Substitutions in a helical minibinder against a WG repeat-containing protein

The target is a WG repeat-containing protein from Bacteroidota, possibly one domain of a longer chain: MTLTSCKRSINRAITDYKYYDVQESDTVKRDSLIAVTNEDYLQDGSRVAYLDSKGDTIIPFGRYAYFGTDTLIHFASVIEHPNDSVYNRQIAIDRNQNILFDMIMFDNGPESFHDGLLRVLRNGKMGYANRFGQIVIPCIYDYAGWFENGQAKVTFKAKKYLDIEEHEQVESNEWFNIDRKGNRIE
The starting minibinder, and the first parent, is: GLSEEEKEKLKKELDKKYKEIKKEVKKELKEIEKLMEEGKKEEAIKKLEKISEKVKEVLDEFNKSQSEVATPYKRKAFRLYFNLASLLWEYRSQ

In silico complex, binder last:
């Protein structure tokens, strides 16, 4: 359990999940779920369960670690520990434990909403979700920037490398802008 | 926004702070691994909790910056923090 072990975990394939596409019926108001732990205190990395307002367990201990979501309204960010062949992942799950998308790990943490949209990953491609966890712009881009003033800069083809300071850099000759519906702006 | 002079100063400050915490984490992880090998799981977990808290403080400080200069440092600090949280969970789940 070293930094080297953590680096290997990051390099594993991330294409094993079946992602759930949030339906319109999923966007109705529901009872929120509250994070609890069976450890001394709740911190990032603690074993976590999510309970409803009656105290019933909706998401049990064992599969996830807490990673910042105290109250699951539509989805929670959690750490999943799959198995020896797959690294730990930061994922978004809903109350039914559907996996909605992977969280962005390389721009900052936590990822935040810009113009009402959250950048997300599915199968290594970037797209955008709304507050319900619905994918509103498909995960088809090699890189997708934050929205600003109704526009975001994206590319289908990016060259990724580490610079001299070991910072991740993204270059492309094929940048273009999209609106909040994913339509290309010319 | 920041002037170019202010951006360069900020970059140097962030770089220095990140390198310091990365070095401290590397040192602490070696000690933590030794404790695990010696069967001192609870001591290893407590040390891991402590260094994770220090990394969180660094990440929170970086996140206060609105300048794009901070973005690479936020990324690196966040990945470091996530890896420590994941390791903590792995140790507690054994």
């Amino acid at each position: 359990m070293t930094l080297t072990s953590c680096k290997r975990s990051i390099n594993r394939a991330i294409t094993d999940y079946k992602y759930y596409d949030v339906q319109e019926s999923d966007t109705v108001k529901r009872d929120s779920l509250i994070a609890v732990t069976n450890e001394d205190y709740l911190q990032d990395g603690s074993r976590v369960a999510y309970l409803d307002s009656k105290g019933d367990t909706i998401i049990p201990f064992g599969r996830y670690a807490y990673f910042g979501t105290d109250t699951l309204i539509h989805f929670a960010s959690v750490i999943e520990h799959p198995n020896d062949s797959v690294y730990n992942r930061q994922i978004a799950i809903d109350r039914n434990q559907n996996i909605l998308f992977d969280m962005i790990m390389f721009d900052n943490g936590p990822e935040s909403f810009h113009d009402g949209l959250l950048r997300v990953l599915r199968n290594g491609k970037m797209g955008y979700a709304n507050r319900f966890g619905q994918i509103v712009i498909p995960c088809i881009y090699d890189y997708a920037g934050w929205f600003e003033n109704g526009q975001a800069k994206v590319t289908f083809k990016a060259k990724k490398y580490l610079d001299i300071e070991e910072h991740e850099q993204v270059e492309s000759n094929e940048w273009f802008n999209i609106d909040r519906k994913g339509n290309r702006i010319e | 926004g920041l002037s170019e002079e202010e951006k360069e100063k900020l970059k140097k400050e962030l770089d220095k702070k990140y390198k310091e915490i990365k070095k401290e984490v590397k040192k602490e992880l070696k000690e933590i691994e030794k404790l695990m090998e010696e069967g001192k799981k609870e001591e290893a977990i407590k040390k891991l909790e402590k260094i994770s808290e220090k990394v969180k403080e660094v990440l929170d400080e970086f996140n206060k910056s609105q300048s794009e200069v901070a973005t690479p440092y936020k990324r690196k600090a966040f990945r470091l923090y996530f890896n420590l949280a994941s390791l903590l969970w792995e140790y507690r789940s054994q």
Everything below is computed, not measured: the structures are models, and each outcome comes from how a structure prediction model scored the interface, not from an experiment.

The first candidate carried Y73W/R92L, both on the binder's third helix. Y73 lay against the target's H167, while R92 rested on the target's E39 and formed a salt bridge with it. For Y73W/R92L, binding was predicted to deteriorate sharply versus the parent, which stayed in place. The model reached no dependable placement for this candidate, so there are no new contacts to read. Tryptophan is bulkier than tyrosine and leucine cannot pair with E39's charge, but nothing here says which substitution mattered.

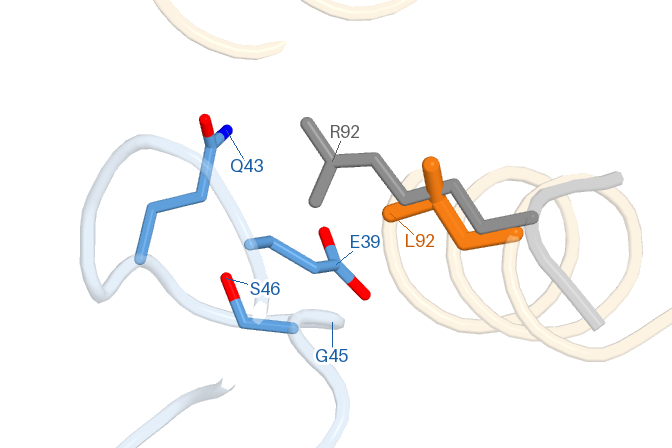
R92L beside the target's E39, Q43, G45 and S46, laid onto the earlier design's pose, with the old side chain gray, the new one orange and the target's residues blue. The close-ups each come from a single predicted structure, whose polar contacts are dashed; the discussion ignores those that don't recur across predictions.

Next came R75G/Y81K, also on helix 3. R75 lay against the target's F106. Y81 packed against D44 and F67 of the target and hydrogen-bonded to D44. It was R75G/Y81K whose consequences for binding were examined here, and binding was predicted to improve greatly, so this candidate became the parent. K81 kept its packing on D44 and F67 and now formed a salt bridge with D44, while G75 made only marginal contact with N108, G109 and E168. The binder's R79 also gained a hydrogen bond to the backbone of F106. A positive lysine facing a negative aspartate probably helped, though the gain cannot be divided between the two substitutions.

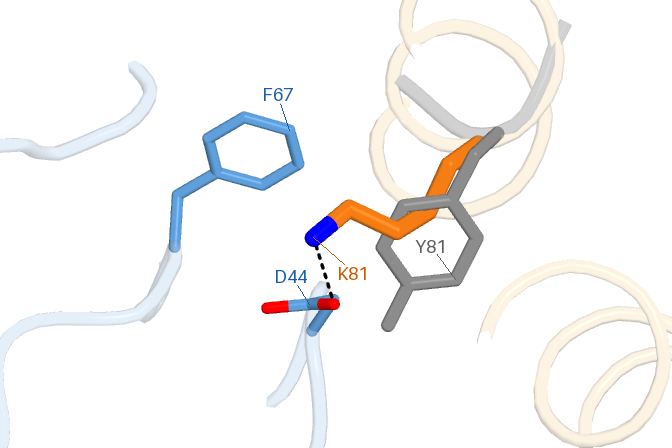
Y81K facing the target's D44 and F67.

F78M/F82L followed. Both phenylalanines sat in the middle of the contact surface: F78 against the target's F67, M105, G109 and P110, and F82 against F67, I79, N88, R89, Q90 and M105. Set against the parent, F78M/F82L came out as much worse in predicted binding, and it was dropped. The model could not place this candidate reliably. Methionine and leucine are nonpolar but have no aromatic ring, so losing two rings from one greasy patch is a reasonable suspect.

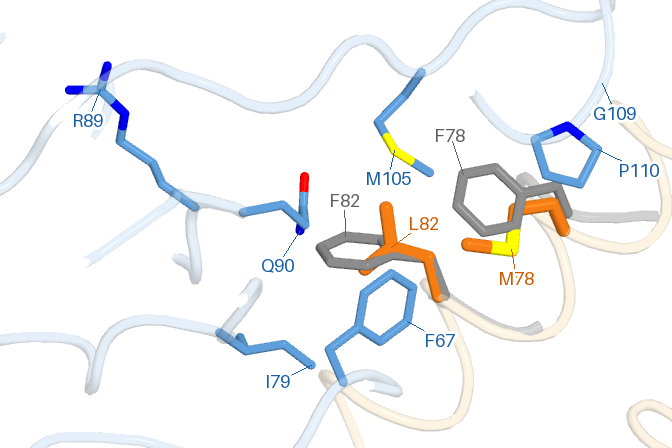
F78M and F82L among the target's F67, I79, R89, Q90, M105, G109 and P110.

The next candidate combined L29W/G75N/W89Y. On helix 1, L29 touched the target's M1. G75 was only just in reach of N108, G109 and E168, and W89 covered a broad patch of G45, R63, Y64, A65, I79, E80 and H81. Predicted binding affinity following L29W/G75N/W89Y turned out lower, and the parent was kept. W29 moved onto T2 and C6, and N75 gained contacts with F106 and D107 plus hydrogen bonds to E168 and the backbone of D107. Y89 gained a hydrogen bond to the backbone of R63 but no longer reached G45, I79 or E80. Tyrosine is smaller than tryptophan, which may have cost coverage there.

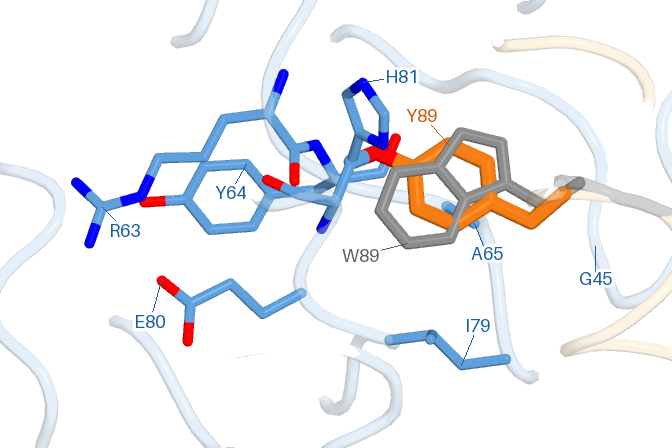
W89Y against the target's G45, R63, Y64, A65, I79, E80 and H81.

Y18N/S86W came next. Y18, on helix 1, was at the edge of contact with the target's E166, and S86, on helix 3, sat against N88. So here's the deal with the Y18N/S86W candidate: it was predicted to bind the target much worse, and it was not carried forward. W86 did gain contacts, reaching M1 and Y87 as well as N88, with a hydrogen bond to N88. N18 touched nothing steadily, however, and the binder's K22 lost its salt bridge with E166. A large tryptophan in place of a small serine may have disturbed the neighboring fit.

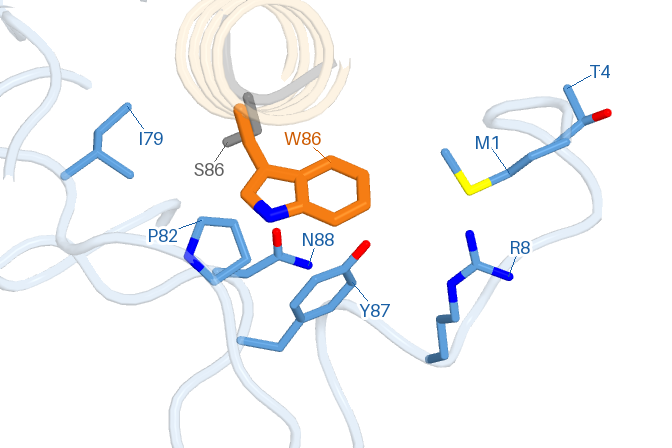
S86W near the target's M1, T4, R8, I79, P82, Y87 and N88.

In T71N/G75Q, T71 had packed against the target's N108, and G75 had only glancing contact with N108, G109 and E168. T71N/G75Q was predicted likely to be detrimental to binding relative to the parent, which remained unchanged. Q75 now lay against F106 and E168 and hydrogen-bonded to E168, while N71 had only a faint contact with W146. Meanwhile R79 lost its hydrogen bond to the backbone of F106. The longer polar side chain at 75 may have competed with contacts already in place.

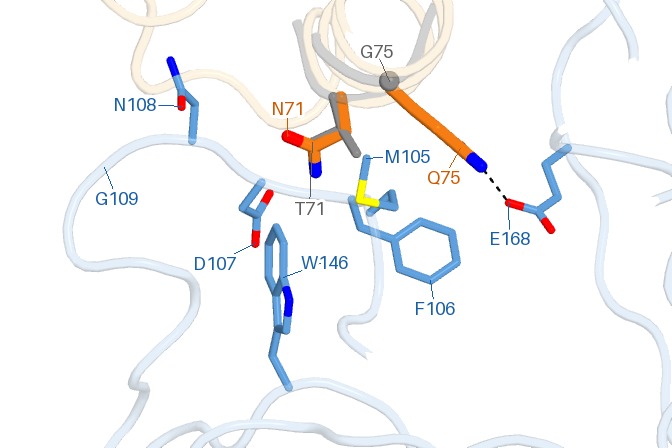
G75Q and T71N near the target's M105, F106, D107, N108, G109, W146 and E168.

E53M/E90I paired a helix 2 position with one on helix 3. E53 came only marginally close to the target's Q43, and E90 hydrogen-bonded to N88. For E53M/E90I, binding was predicted to deteriorate versus the parent, so the parent stood. M53 found a new contact with Y41, but I90 made no lasting contact at all. Isoleucine's side chain cannot hydrogen-bond, so the lost link to N88 is a plausible contributor.

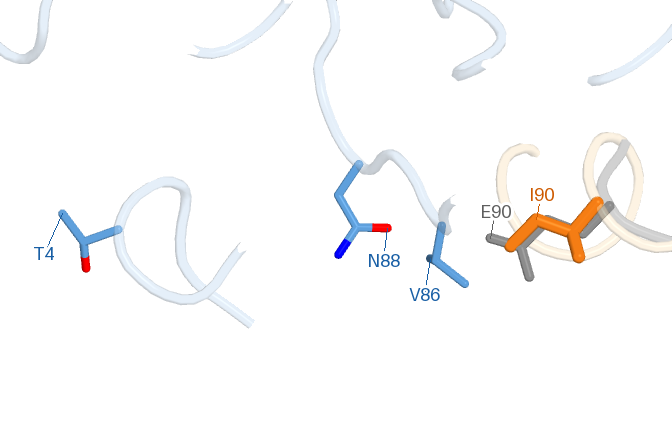
E90I near the target's T4, V86 and N88.

Then E49R/F78Y/A85G was tried. E49 packed on the target's Q43, F78 on F67, M105, G109 and P110, and A85 on D44 and F67. It was E49R/F78Y/A85G whose consequences were assessed, and predicted binding held about level, which was not enough to replace the parent. R49 formed a salt bridge with E39 and also touched Y41. Y78 kept every contact of F78 and added a hydrogen bond to Q90. G85 was left with slight contacts to D44, G45 and I79. Tyrosine preserves the aromatic ring, which may be why it was tolerated in this setting.

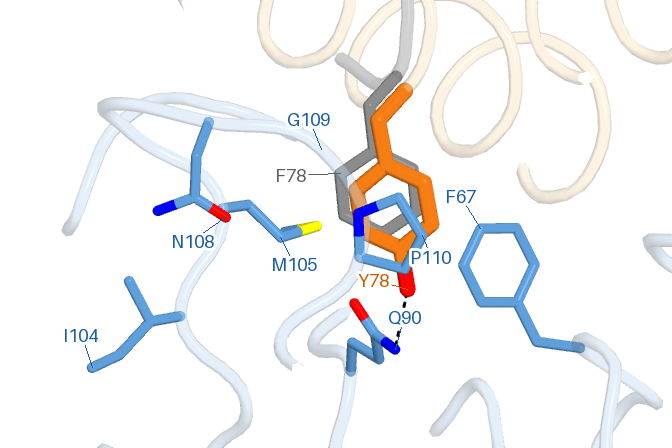
F78Y among the target's F67, Q90, I104, M105, N108, G109 and P110.

L59I/K74A/F78Q came after it. L59 had no steady contact with the target, K74 brushed N108 and G109, and F78 again packed on F67, M105, G109 and P110. Compared with the parent, L59I/K74A/F78Q registered as much worse in predicted binding, and the parent was retained. No trustworthy pose emerged, so the new contacts are unknown. Glutamine is polar and has no ring, a poor match for such a greasy site, though the other two substitutions cannot be cleared.

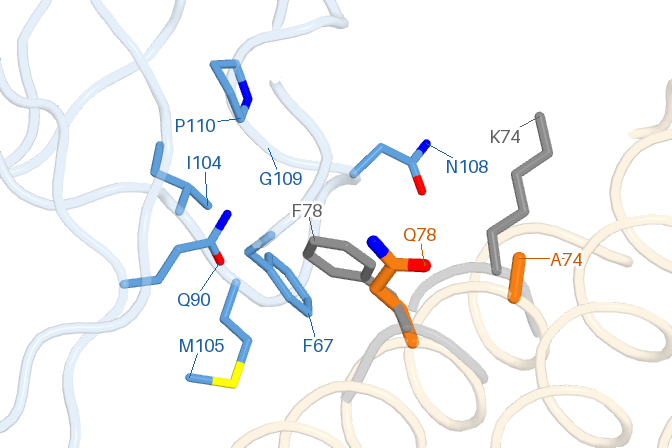
F78Q and K74A near the target's F67, Q90, I104, M105, N108, G109 and P110.

N63Q/A85L changed one residue on helix 2 and one on helix 3. N63 was barely within reach of the target's P110, while A85 sat snugly on D44 and F67. Predicted affinity following N63Q/A85L turned out far lower, and the parent stayed. Again the model gave no reliable placement. Leucine is considerably larger than alanine, so crowding against D44 and F67 is the likelier explanation, but it remains a guess.

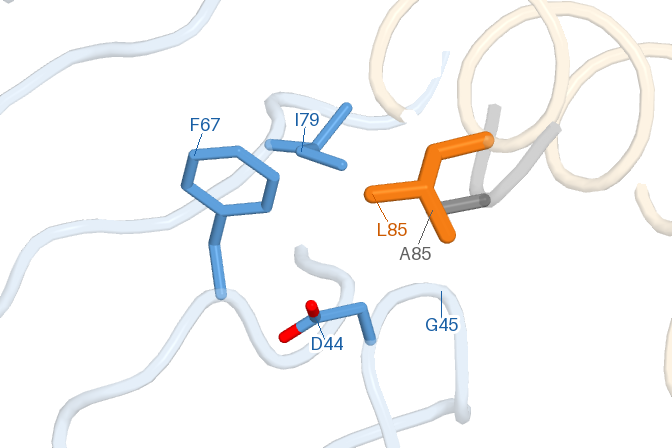
A85L against the target's D44, G45, F67 and I79.

K22M/K46N/G75V followed. K22, on helix 1, held a salt bridge with the target's E166. K46 had no steady contact, and G75 only skimmed N108, G109 and E168. So what happened with the K22M/K46N/G75V candidate? It was predicted to bind the target much worse, and it was set aside. M22 was left with a slight contact to L3, N46 still touched nothing, and V75 packed on D107 and N108. The binder's K76 also lost its contacts with E165 and E166. Uncharged methionine cannot pair with E166, which may account for part of the loss.

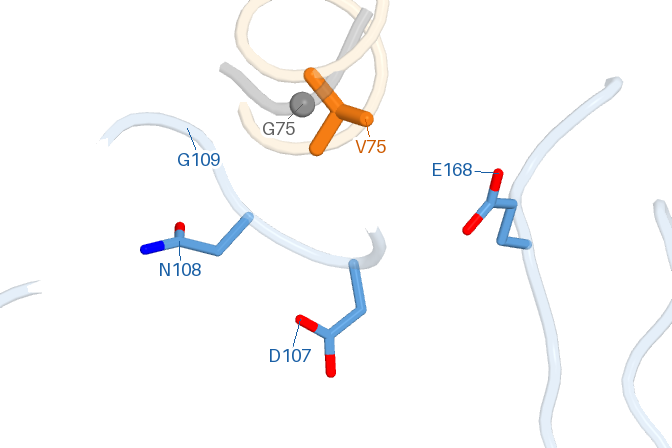
G75V near the target's D107, N108, G109 and E168.

F82Y/E90R returned to two helix 3 positions. F82 was buried against the target's F67, I79, N88, R89, Q90 and M105, and E90 hydrogen-bonded to N88. F82Y/E90R was predicted likely to be strongly detrimental relative to the parent, which was kept. Y82 still packed on F67, I79 and M105 and gained a hydrogen bond to the backbone of N88, but it no longer packed on R89 or Q90. R90 had no steady contact. Tyrosine's polar hydroxyl may suit this mostly greasy pocket poorly, and the loss of E90's hydrogen bond may have added to the damage.

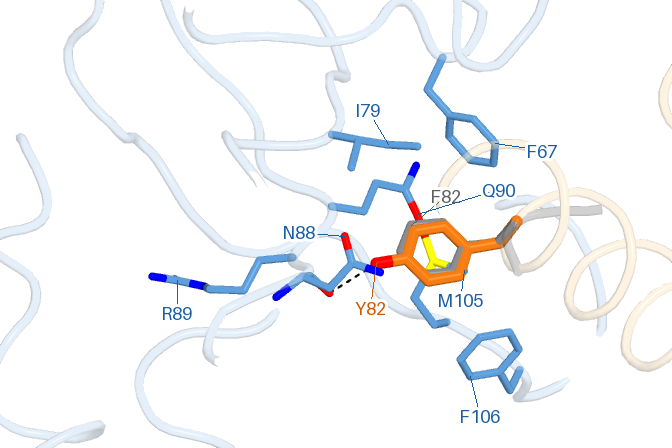
F82Y among the target's F67, I79, N88, R89, Q90, M105 and F106.

E49R/K81R/F82H was the next candidate. E49 packed on the target's Q43, K81 packed on D44 and F67 with a salt bridge to D44, and F82 filled the pocket just described. For E49R/K81R/F82H, binding was predicted to deteriorate greatly versus the parent, which held its place. R81 reproduced all of K81's contacts, and R49 gained a salt bridge with E39 and hydrogen bonds around Y41 and Q43. H82, though, touched only F67, I79 and M105. Histidine is smaller and more polar than phenylalanine, so position 82 is the leading suspect.

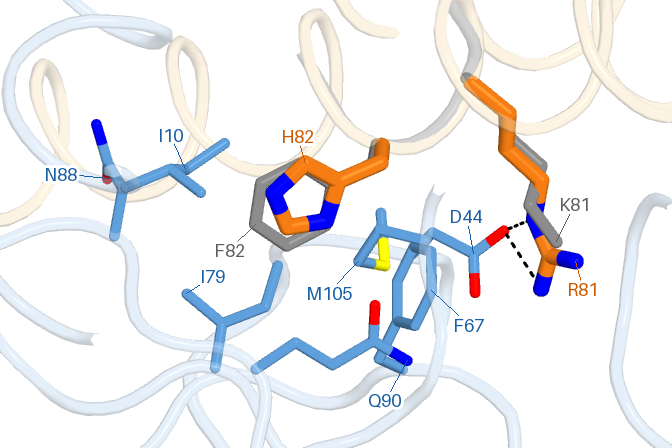
F82H and K81R near the target's I10, D44, F67, I79, N88, Q90 and M105.

R79Y/L88F/R92M altered three residues of helix 3. R79 packed on the target's M105 and L162, hydrogen-bonded to the backbone of F106 and formed a salt bridge with E168. L88 packed on Q43, and R92 paired with E39. It was R79Y/L88F/R92M whose effect was computed, and predicted binding worsened greatly, leaving the parent as it was. No dependable pose was found. Tyrosine carries no positive charge to answer E168, which may have hurt, but the three substitutions cannot be separated.

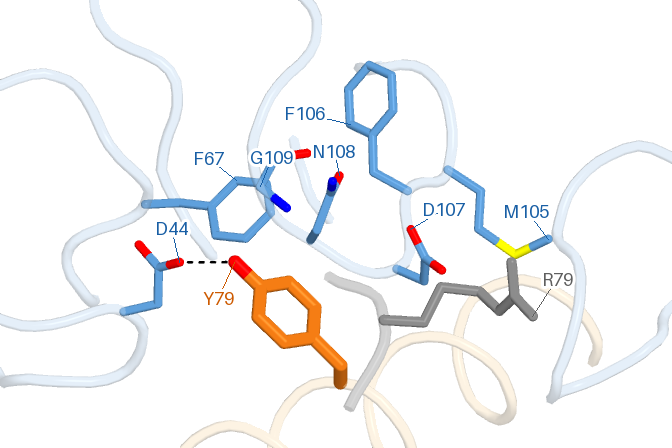
R79Y near the target's D44, F67, M105, F106, D107, N108 and G109.

In Y73D/E90D, Y73 had only light contact with the target's H167, and E90 hydrogen-bonded to N88. Measured against the parent, Y73D/E90D was rated worse in predicted binding, and it was not adopted. On paper it gained contacts: D73 hydrogen-bonded to H167, and D90 to both H81 and N88. Elsewhere, K22 lost its salt bridge with E166 and F82 lost its contact with N88. The new hydrogen bonds evidently did not compensate, and the contacts do not fully explain why.

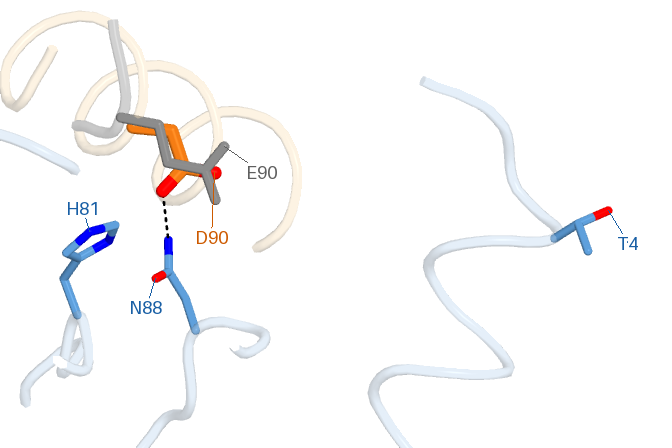
E90D near the target's T4, H81 and N88.

G75H/F78Y came next. G75 was still just grazing N108, G109 and E168, and F78 still packed on F67, M105, G109 and P110. Predicted affinity following G75H/F78Y turned out lower, so the parent remained. H75 packed on F106, D107 and E168 and hydrogen-bonded to E168 and the backbone of D107. Y78 kept its packing and added a hydrogen bond to Q90. The contacts therefore do not explain the decline. As F78Y had been tolerated in another combination, position 75 draws suspicion, without proof.

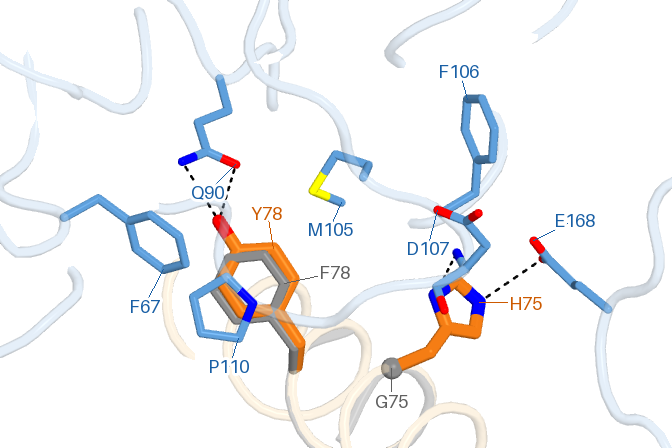
G75H and F78Y near the target's F67, Q90, M105, F106, D107, P110 and E168.

E49Q/E53K/R92L touched helix 2 twice and helix 3 once. E49 packed on the target's Q43, E53 just approached Q43, and R92 packed on E39 and formed a salt bridge with it. So here's how the E49Q/E53K/R92L candidate fared: it was predicted to bind the target better, and it became the new parent. Q49 kept its packing on Q43 and added a hydrogen bond from its own backbone. K53 stayed at the margin. L92 gave up the salt bridge but still packed on E39, and its backbone hydrogen-bonded to R47. These modest changes do not show which substitution helped, only that the salt bridge at 92 could be given up in this company.

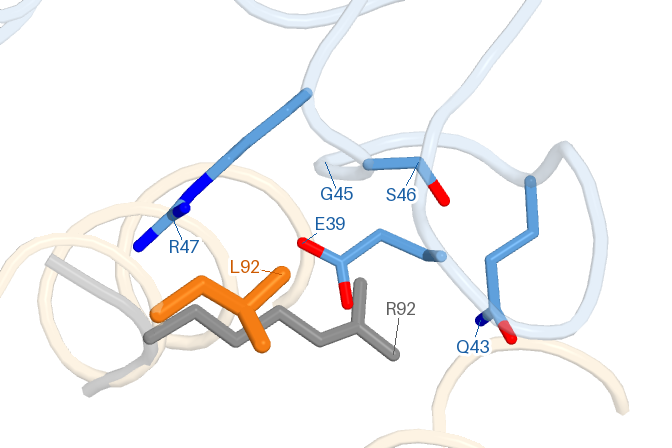
R92L near the target's E39, Q43, G45, S46 and R47.

F82E/L88Y was then made on that new parent. F82 packed on F67, I79, N88, R89, Q90 and M105, and L88 on Q43 and G45. F82E/L88Y was predicted likely to be highly detrimental to binding relative to the parent, and it was rejected. E82 kept only F67 and M105. Y88 hydrogen-bonded to E39 and packed on Q43, G45 and S46, yet Q49 lost its backbone hydrogen bond to Q43. A negative charge in a largely nonpolar pocket is the likeliest problem.

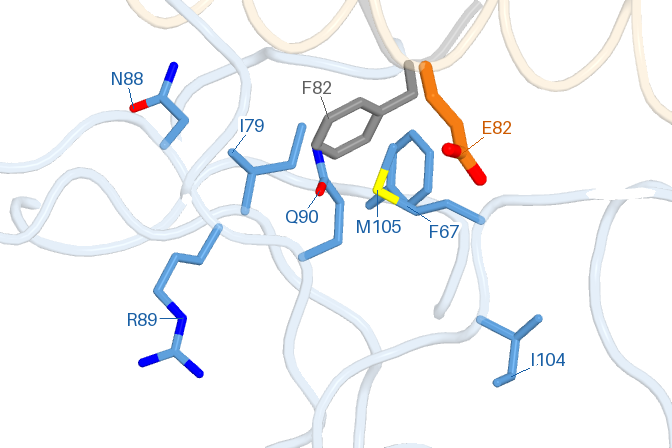
F82E among the target's F67, I79, N88, R89, Q90, I104 and M105.

That was the last candidate, so the best design overall was the parent carrying R75G, Y81K, E49Q, E53K and R92L, predicted to bind far better than the starting minibinder: GLSEEEKEKLKKELDKKYKEIKKEVKKELKEIEKLMEEGKKEEAIKKLQKISKKVKEVLDEFNKSQSEVATPYKGKAFRLKFNLASLLWEYLSQ

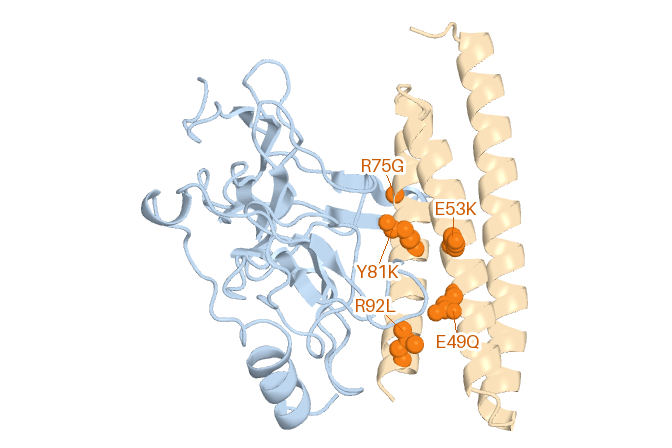
The whole final complex, with the target pale blue, the binder pale orange and the side chains that differ from the start shown as orange spheres.

What the predictions favor for this target is a third helix that presents a greasy, aromatic center with charges placed around it. Position 82 is the clearest case: leucine, tyrosine, histidine and glutamate all appeared in much weaker candidates, so phenylalanine is best left alone, although none of the four was tested by itself. Position 78 also favors an aromatic residue; tyrosine was tolerated once, while candidates with methionine or glutamine fell sharply. Tryptophan at 89 covers a wide patch, and the one candidate with tyrosine there was weaker. Position 85 seems to need a small residue: glycine appeared in a candidate that held level, leucine in one that collapsed. Serine at 86 likewise looks safer than tryptophan.

Around that center, the target's acidic residues favor positive partners: lysine at 81 for D44, lysine at 22 for E166 and arginine at 79 for E168. The arginine at 92 was less essential, since leucine there was part of an improved design. Glutamate at 90 is worth keeping, as isoleucine, arginine and aspartate all came in weaker candidates. At position 75, asparagine, glutamine, valine and histidine each added contacts, yet every candidate carrying one fell behind glycine. None of these was tested alone, but together they suggest a useful caution: more contacts on a model do not by themselves mean stronger predicted binding.